# Fitting a helical minibinder to a DUF3368 domain-containing protein

This site on a DUF3368 domain-containing protein mixes exposed nonpolar side chains and open backbone groups with many lysines and arginines. A binder must cover the nonpolar surface while compensating any polar group it takes away from water.

Target sequence: MISNTSPLILLSKLGKLAILKDLFNNITISKEVQEEVITPNRADAQTIQEAINQNWIKVKESKTKKDLGLGKGENSVILLAHEKKDTLIIDDAAGVKMARSLGIPILRTTSVFFLALKKNLINKEQTIKLLNKLIEEGYYIAPKHYTRLLDKLREK

Starting binder: DEFKEKLYEFYRKHQTPEALRRLKEIAETGDPDIFYFVAFDAVMDFDDEEAEELLDELYDYIDDFN

Co-folded model of the target and the binder:
């Protein structure tokens, strides 16, 4: 499992970075993503650095150095996921489109929340809270999908 | 199964041949939950009738949680 910058920062801000360890045992990032997540020297950066030090977030470099016309972090993890034939956690529309054009399977951060719910790492109430916090952080979800997801989470 | 065949036909129409191969590999050898959420994230950006039918099945998968 390969991850882009924004899923790491978001989950760290929500105190939920460890979900990635519990779901996937380890995740891989690029050097460019590492630089993006540790540069701000905030509490969320310290949590991510701890995960790197504990070796459940692994840092690797792609052998290919092709410019895909994306931000540095996105460009690097798309190349890395392609080389490793792995799944990529990514939310940005341009990055998702590029990853799909290369045949890379993708997961969005919302799907990580529902995977965690399925594995009983979080409950339905916690999943609703995470989903709402995602929207507060500026992530877009179509209102009809948001409504359907809430309806499923509130069913007995 | 009929859902997987509809999903594979959707991928043939909207995704690359490599994307379809990777989806089938996940279905055969990977975590079933990852398969369904990879499919969910691929279909949710479309709003035609075919996509809505697939999304109904994917939302029903979520119902089986807990």

All structures and binding effects here come from computation, and none has been measured. Each round applies swaps to the incumbent, the best design so far. Residues numbered up to 66 are the binder's in this account, and higher numbers are the target's.

## Round 1: E18Q, A42E

In the binder, Glu18 of helix 2 rests against the target's Gly103, and Ala42 of helix 3 grazes the target's Arg100. Predicted binding is essentially unchanged, so the starting design remains the incumbent. Gln18 keeps its contact and Glu42 forms a salt bridge with Arg100, which may only repay the cost of shedding water.

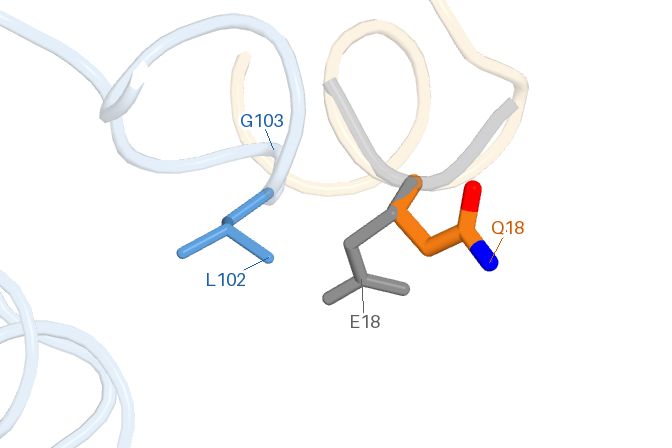
E18Q beside Leu102 and Gly103, with the old side chain gray, the new one orange and target residues blue. These views use one predicted model apiece and draw its polar contacts as dashes; the description keeps to bonds found in a majority of the models.

## Round 2: D33Y, D41Q

On helix 3, Asp33 touches Lys118 and pairs with Lys119. Asp41 lies against Leu107 and hydrogen-bonds to Arg100, Ser111 and the Arg108 backbone. Together the swaps are predicted to impair binding. Tyr33 loses the salt bridge, while Gln41 keeps several hydrogen bonds but loses the one to the target's backbone, which may prefer a short carboxylate.

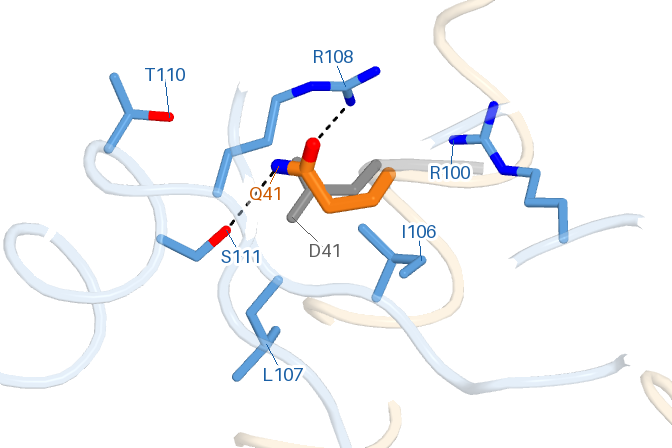
D41Q among the target's Arg100, Leu107, Arg108 and Ser111.

## Round 3: E18R, D31N, D45H, E52D

Glu18 touches Gly103, and the other three acids form salt bridges: Asp31 with Lys119, Asp45 with Arg100 and Arg108, and Glu52 with Lys144. Predicted binding is reduced. Arg18 hydrogen-bonds to His82 and His45 to Arg100, but all those bridges vanish. Removing negative charge opposite a basic surface is the likely cost.

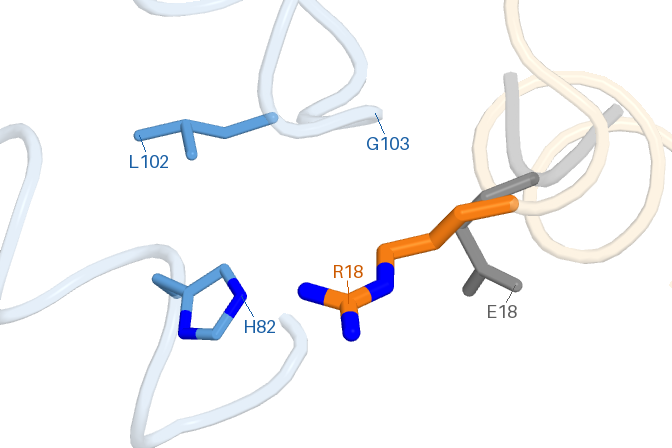
E18R near the target's His82, Leu102 and Gly103.

## Round 4: Q15E, M44P

Loop residue Gln15 brushes Arg100, while Met44 leans on His145 and hydrogen-bonds to it through its own backbone. This pair is predicted to destabilize the complex severely. Glu15 pairs with Arg100, but Pro44 loses hold of the target. Proline lacks an amide hydrogen and probably distorts helix 3.

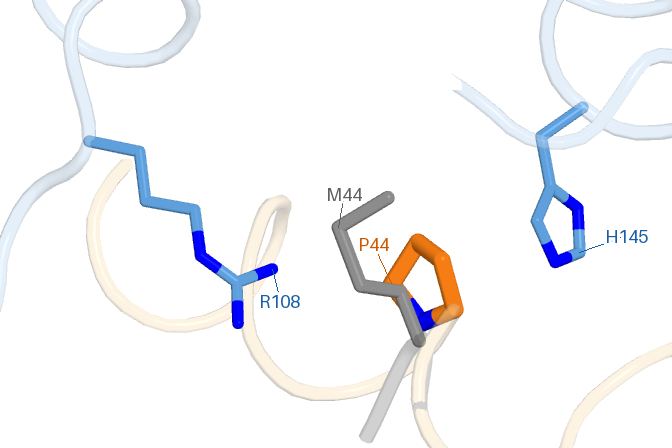
M44P with the target's Arg108 and His145.

## Round 5: A19N, I26M, F40V, D41W

Ala19 and Ile26 meet Gly103 and Pro105, Phe40 just reaches Leu149, and Asp41 bonds to Arg108 and Ser111. The variant is far inferior by the score. Asn19 and Met26 preserve their contacts, but Val40 makes no lasting one and Trp41 loses the bond to the Arg108 backbone. An indole likely fits this polar niche poorly, though the other swaps may contribute.

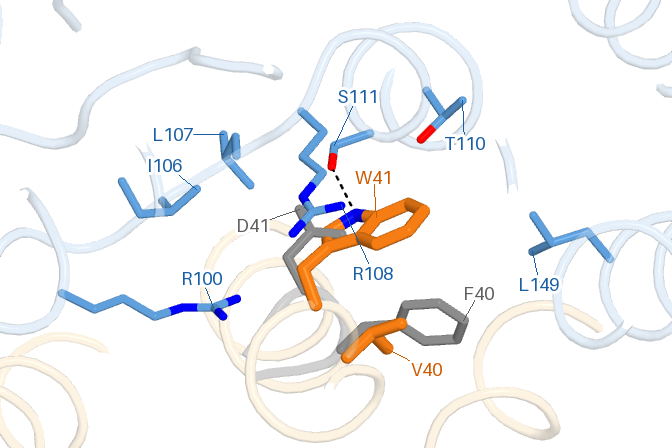
D41W and F40V with the target's Arg108, Thr110, Ser111 and Leu149.

## Round 6: D33E, D56W

Asp33 pairs with Lys119, and Asp56 of helix 4 with Arg148. The swaps are predicted to be harmless, but bring no gain and are dropped. Glu33 keeps its bridge, and Trp56 lies against Arg148, where aromatic contact may offset the lost charge pair.

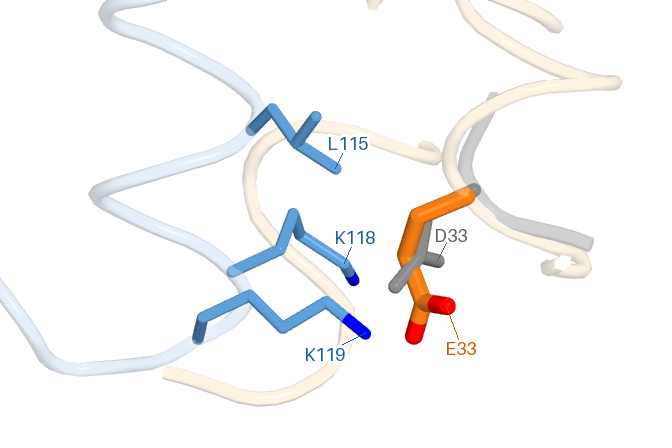
D33E beside the target's Leu115, Lys118 and Lys119.

## Round 7: D41G, L55I

Asp41 engages Leu107, Arg108 and Ser111, whereas Leu55 only skims His145 and Arg148. The combination is predicted to be harmful. Ile55 settles against His145, but Gly41 retains just a backbone bond to Arg100. Lost side-chain bonds and glycine's weak helix preference are both plausible causes.

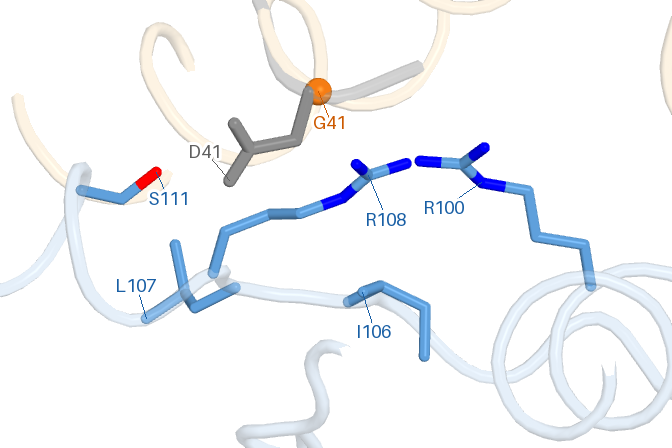
D41G opposite the target's Arg100, Leu107, Arg108 and Ser111.

## Round 8: A19Y, V38I, D41Q, M44Q

Ala19 touches Gly103, Val38 covers Pro105 and Leu107, Asp41 bonds to the Arg108 backbone, and Met44 meets His145. Predicted binding is greatly reduced. Tyr19 and Ile38 reach more of the target, yet Gln41 loses that backbone bond, Gln44 scarcely makes contact, and bridges to Lys144 and Arg148 break. The added bulk may shift the binder's seating.

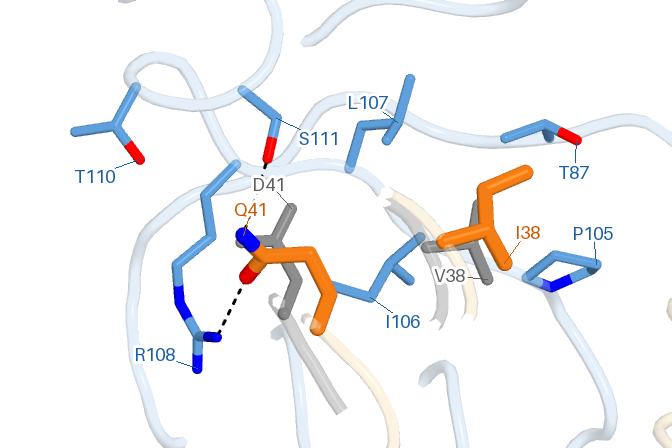
D41Q and V38I with the target's Thr87, Pro105, Leu107 and Arg108.

## Round 9: F37L, F40Y, D56E, F65D

Phe37 sits on Ser111, Phe114 and Leu115, Phe40 grazes Leu149, and Asp56 pairs with Arg148. Phe65, in the tail, covers Phe114, Leu117 and Lys118. Predicted binding is improved, and all four swaps enter the incumbent.

Leu37 keeps the same partners, Tyr40 takes up contact with Phe114, and Glu56 bridges Arg148 and Lys152. Asp65 and Asp63 pair with Lys124, and Asp41 with Arg108. Better charge pairing with Phe114 still covered may explain the gain, but no single swap can be credited.

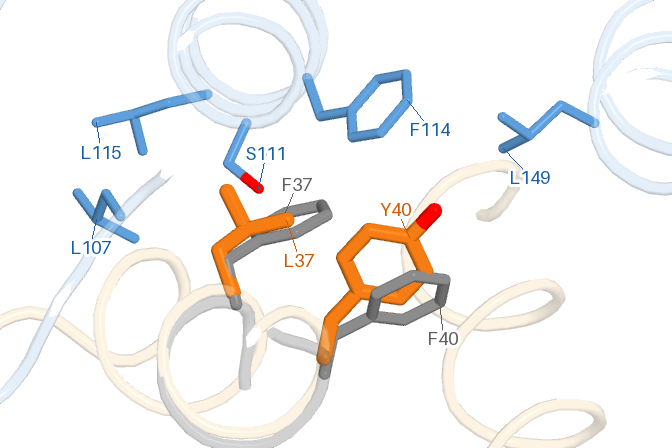
F37L and F40Y near the target's Ser111, Phe114, Leu115 and Leu149.

## Round 10: D33V, L37Y

Asp33 bridges to Lys119, and Leu37 fits against Ser111, Phe114 and Leu115. The result is inferior to the new incumbent by the score. Val33 gives up the bridge, and Tyr37 loses Ser111. Tyrosine may suit this largely nonpolar patch less well, although the two effects are not separated.

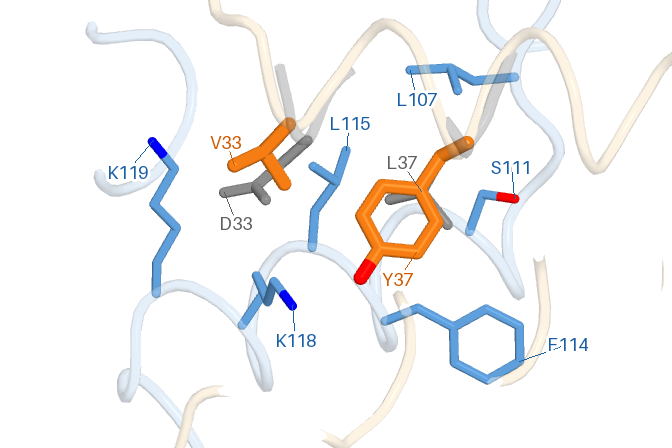
L37Y and D33V with the target's Ser111, Phe114, Leu115 and Lys119.

## Round 11: R22Y, D31H, Y40W, D64A

Arg22 hydrogen-bonds to the Lys85 backbone, Asp31 pairs with Lys119, Tyr40 touches Phe114, and the backbone of Asp64 bonds to Lys118. The set is predicted to impair binding sharply. Ala64 keeps its bond, but Tyr22 and His31 lose their polar links. Trp40 spreads onto Thr110 and Leu149 while Ile34 and Leu37 lose contacts, suggesting that the larger ring displaces helix 3.

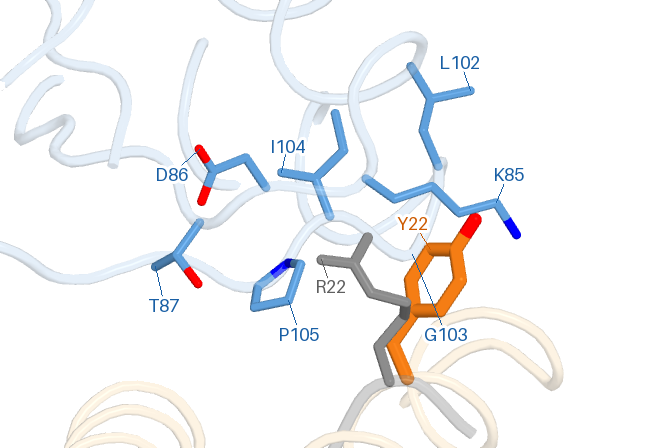
R22Y near the target's Lys85, Gly103 and Pro105.

## Round 12: D63G, D64S

Asp63 ends helix 4, pairing with Lys124 and touching Lys152, close to the acidic Glu155. Asp64 bonds to Lys118 through its backbone. The swaps are predicted to stabilize the complex, and both are carried forward.

Gly63 keeps a backbone bond to Lys124, Ser64 and Asn66 add hydrogen bonds to Lys118, and Ile62 reaches Leu149. Glycine may relieve repulsion from Glu155 and let the tail settle.

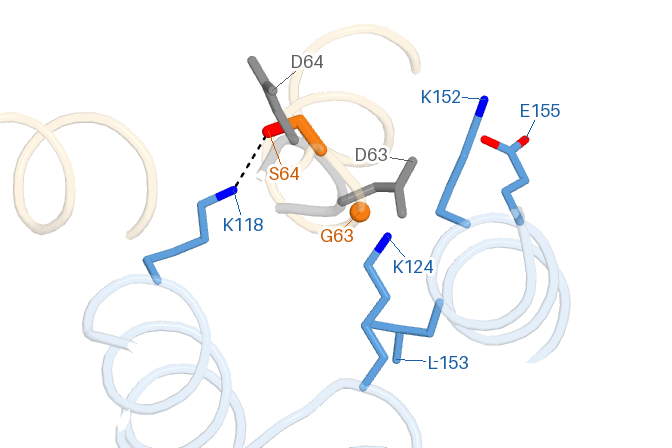
D63G and D64S among the target's Lys118, Lys124, Lys152 and Glu155.

## Round 13: D47E, S64D

Loop residue Asp47 now pairs with Lys144, and the Ser64 hydroxyl bonds to Lys118. Predicted binding is about the same, so the incumbent stands. Both interactions disappear, though Glu52 takes over Lys144. Tolerance of the restored Asp64 suggests that D63G mattered more in the previous round.

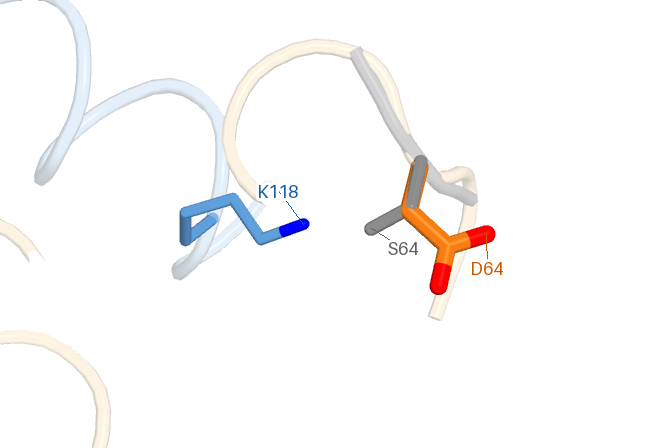
S64D beside the target's Lys118.

## Round 14: Q15K, E18L, R22Y, D45Y

Gln15 brushes Arg100, Glu18 meets Gly103, Arg22 bonds to the Lys85 and Asp86 backbones, and Asp45 bridges Arg100 and Arg108. These swaps are predicted to be harmful. Leu18 loosens its contact, Tyr22 loses the backbone bonds, and Lys15 puts positive charge near Arg100. Tyr45 hydrogen-bonds to Arg108, probably a poor substitute for an acid between two arginines.

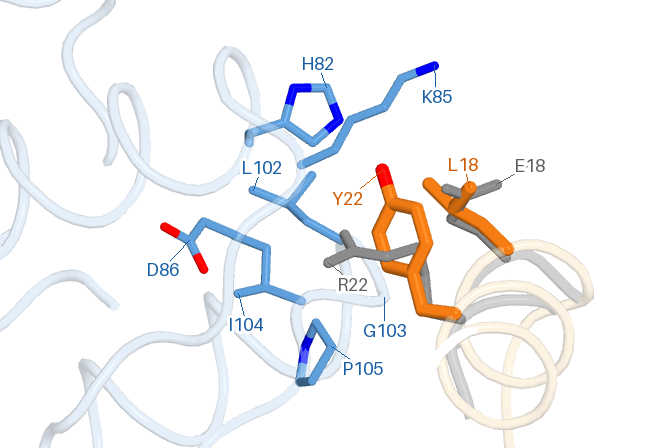
R22Y and E18L with the target's His82, Lys85, Gly103 and Pro105.

## Round 15: Q15M, R22Q

Gln15 has only marginal contact with Arg100, while Arg22 engages Lys85, Asp86 and Pro105. Predicted binding is effectively unchanged, and neither swap is kept. Met15 rests on Arg100, and Gln22 retains only Pro105. The arginine's hydrogen bonds appear dispensable, unless methionine compensates for them.

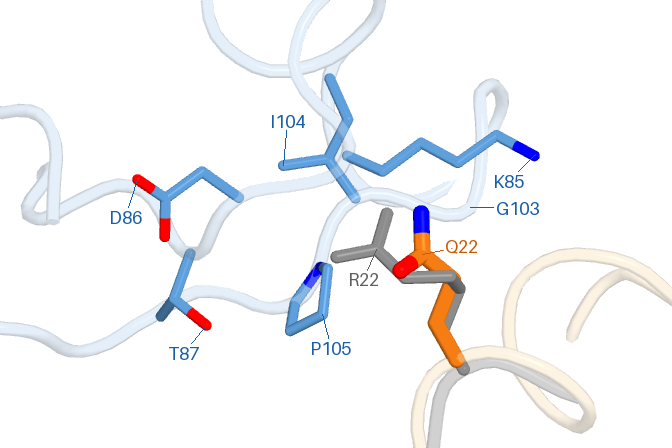
R22Q near the target's Lys85, Asp86 and Pro105.

## Round 16: E18R, Y40F, A42P, L55K

Glu18 touches Gly103 and Tyr40 touches Phe114, while Ala42 and Leu55 skim Arg100 and His145. The changes are predicted to destabilize the complex. Arg18 bonds to the Leu102 backbone, Phe40 shifts to His145, and Lys55 finds no stable partner. Asp41 loses Leu107 and a backbone bond to Arg108, perhaps because the adjacent proline disturbs helix 3.

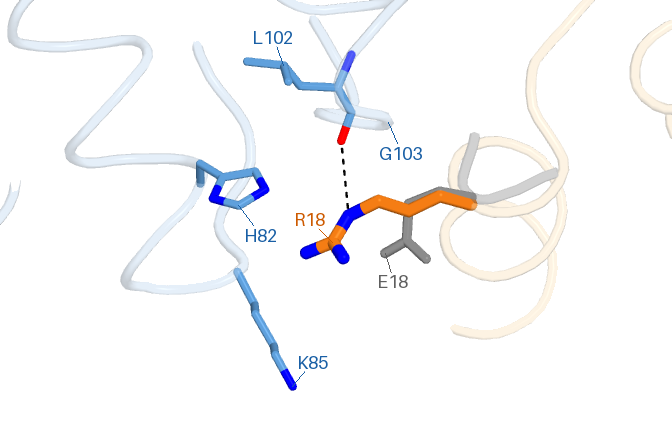
E18R with the target's His82, Lys85, Leu102 and Gly103.

## Round 17: D33A, M44A

Asp33 contacts Lys118 and pairs with Lys119, and Met44 meets His145. Trimming both is predicted to be harmless, and the incumbent stays. Ala33 loses the bridge, while Ala44 still touches and bonds to His145. Neither original side chain seems essential, which points toward the partner swaps as the trouble in rounds 2 and 10.

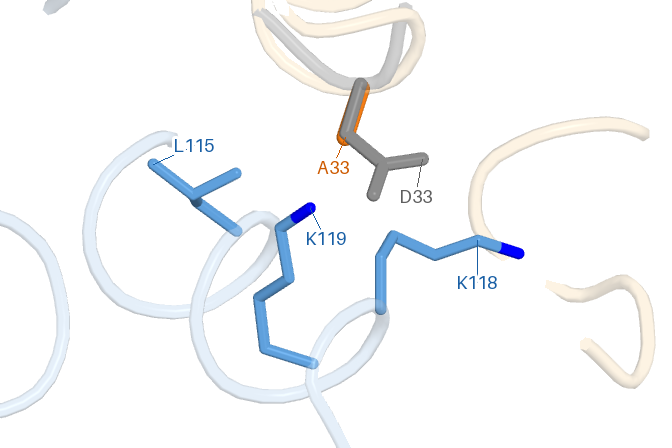
D33A opposite the target's Leu115, Lys118 and Lys119.

## Round 18: R21K, D41A

Arg21 has no persistent target contact, whereas Asp41 bonds to Ser111 and to both the backbone and the charged group of Arg108. Predicted binding is reduced. Ala41 keeps the bonds made by its own backbone but loses those of the carboxylate. Since Lys21 also stays clear of the target, that loss is the likely cause.

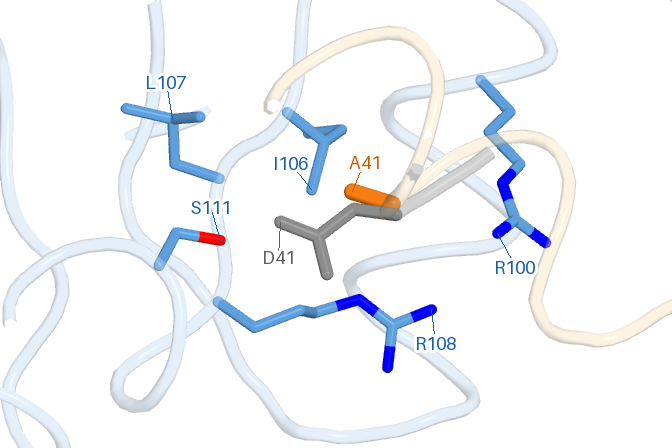
D41A among the target's Arg100, Ile106, Arg108 and Ser111.

## Round 19: D60E, I62Y

On helix 4, Asp60 pairs with Lys152, and Ile62 nestles against Phe114 and Leu149. By the score, this variant is far inferior. Both positions keep their partners, but Glu60 approaches Glu155, and Leu37 and Tyr40 lose Phe114. Crowding by Tyr62 is plausible, perhaps compounded by charge repulsion.

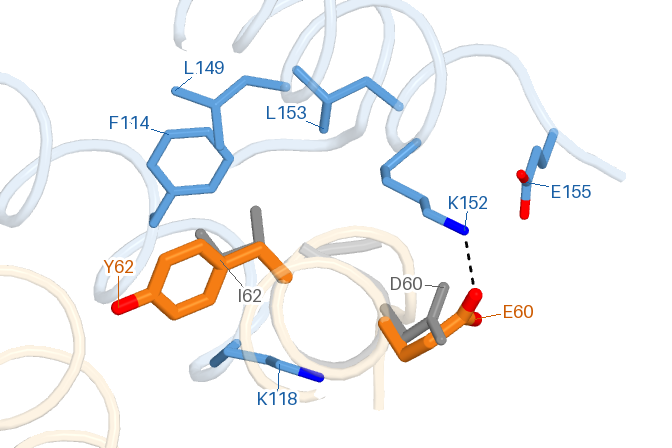
I62Y and D60E with the target's Phe114, Leu149, Lys152 and Glu155.

## What the target asks of a binder

The best design is the incumbent from round 12, carrying F37L, F40Y, D56E, D63G, D64S and F65D. Its predicted binding is greatly improved over the start, and its interface is modelled with confidence.

Final binder: DEFKEKLYEFYRKHQTPEALRRLKEIAETGDPDIFYLVAYDAVMDFDDEEAEELLEELYDYIGSDN

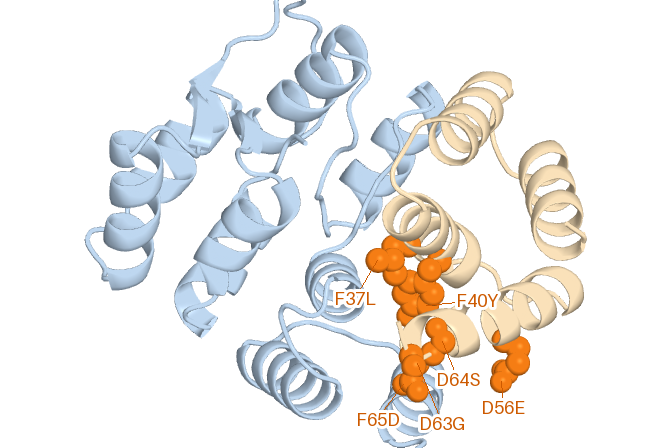
The final complex, with the target pale blue, the binder pale orange and side chains that differ from the start as orange spheres.

The predictions most consistently favor aspartate at binder position 41, facing the target's Arg108 and Ser111. Every variant replacing it fares worse, although each also carries other swaps. Around the target's Phe114, they favor aliphatic Leu37 and Ile62 together with aromatic Tyr40. They also favor acids at 45, 56 and 65, facing Arg100 and Arg108, Arg148, and Lys124 respectively, and glycine at 63 near Glu155. These preferences all rest on combined swaps.

Positions 33 and 44 tolerate alanine, 22 accepts glutamine and 56 accepts tryptophan, so some modelled contacts appear expendable. The predictions argue against proline in helix 3, bulkier side chains around Phe114, tyrosine at 22, and stripping several acids from the face that meets this basic site.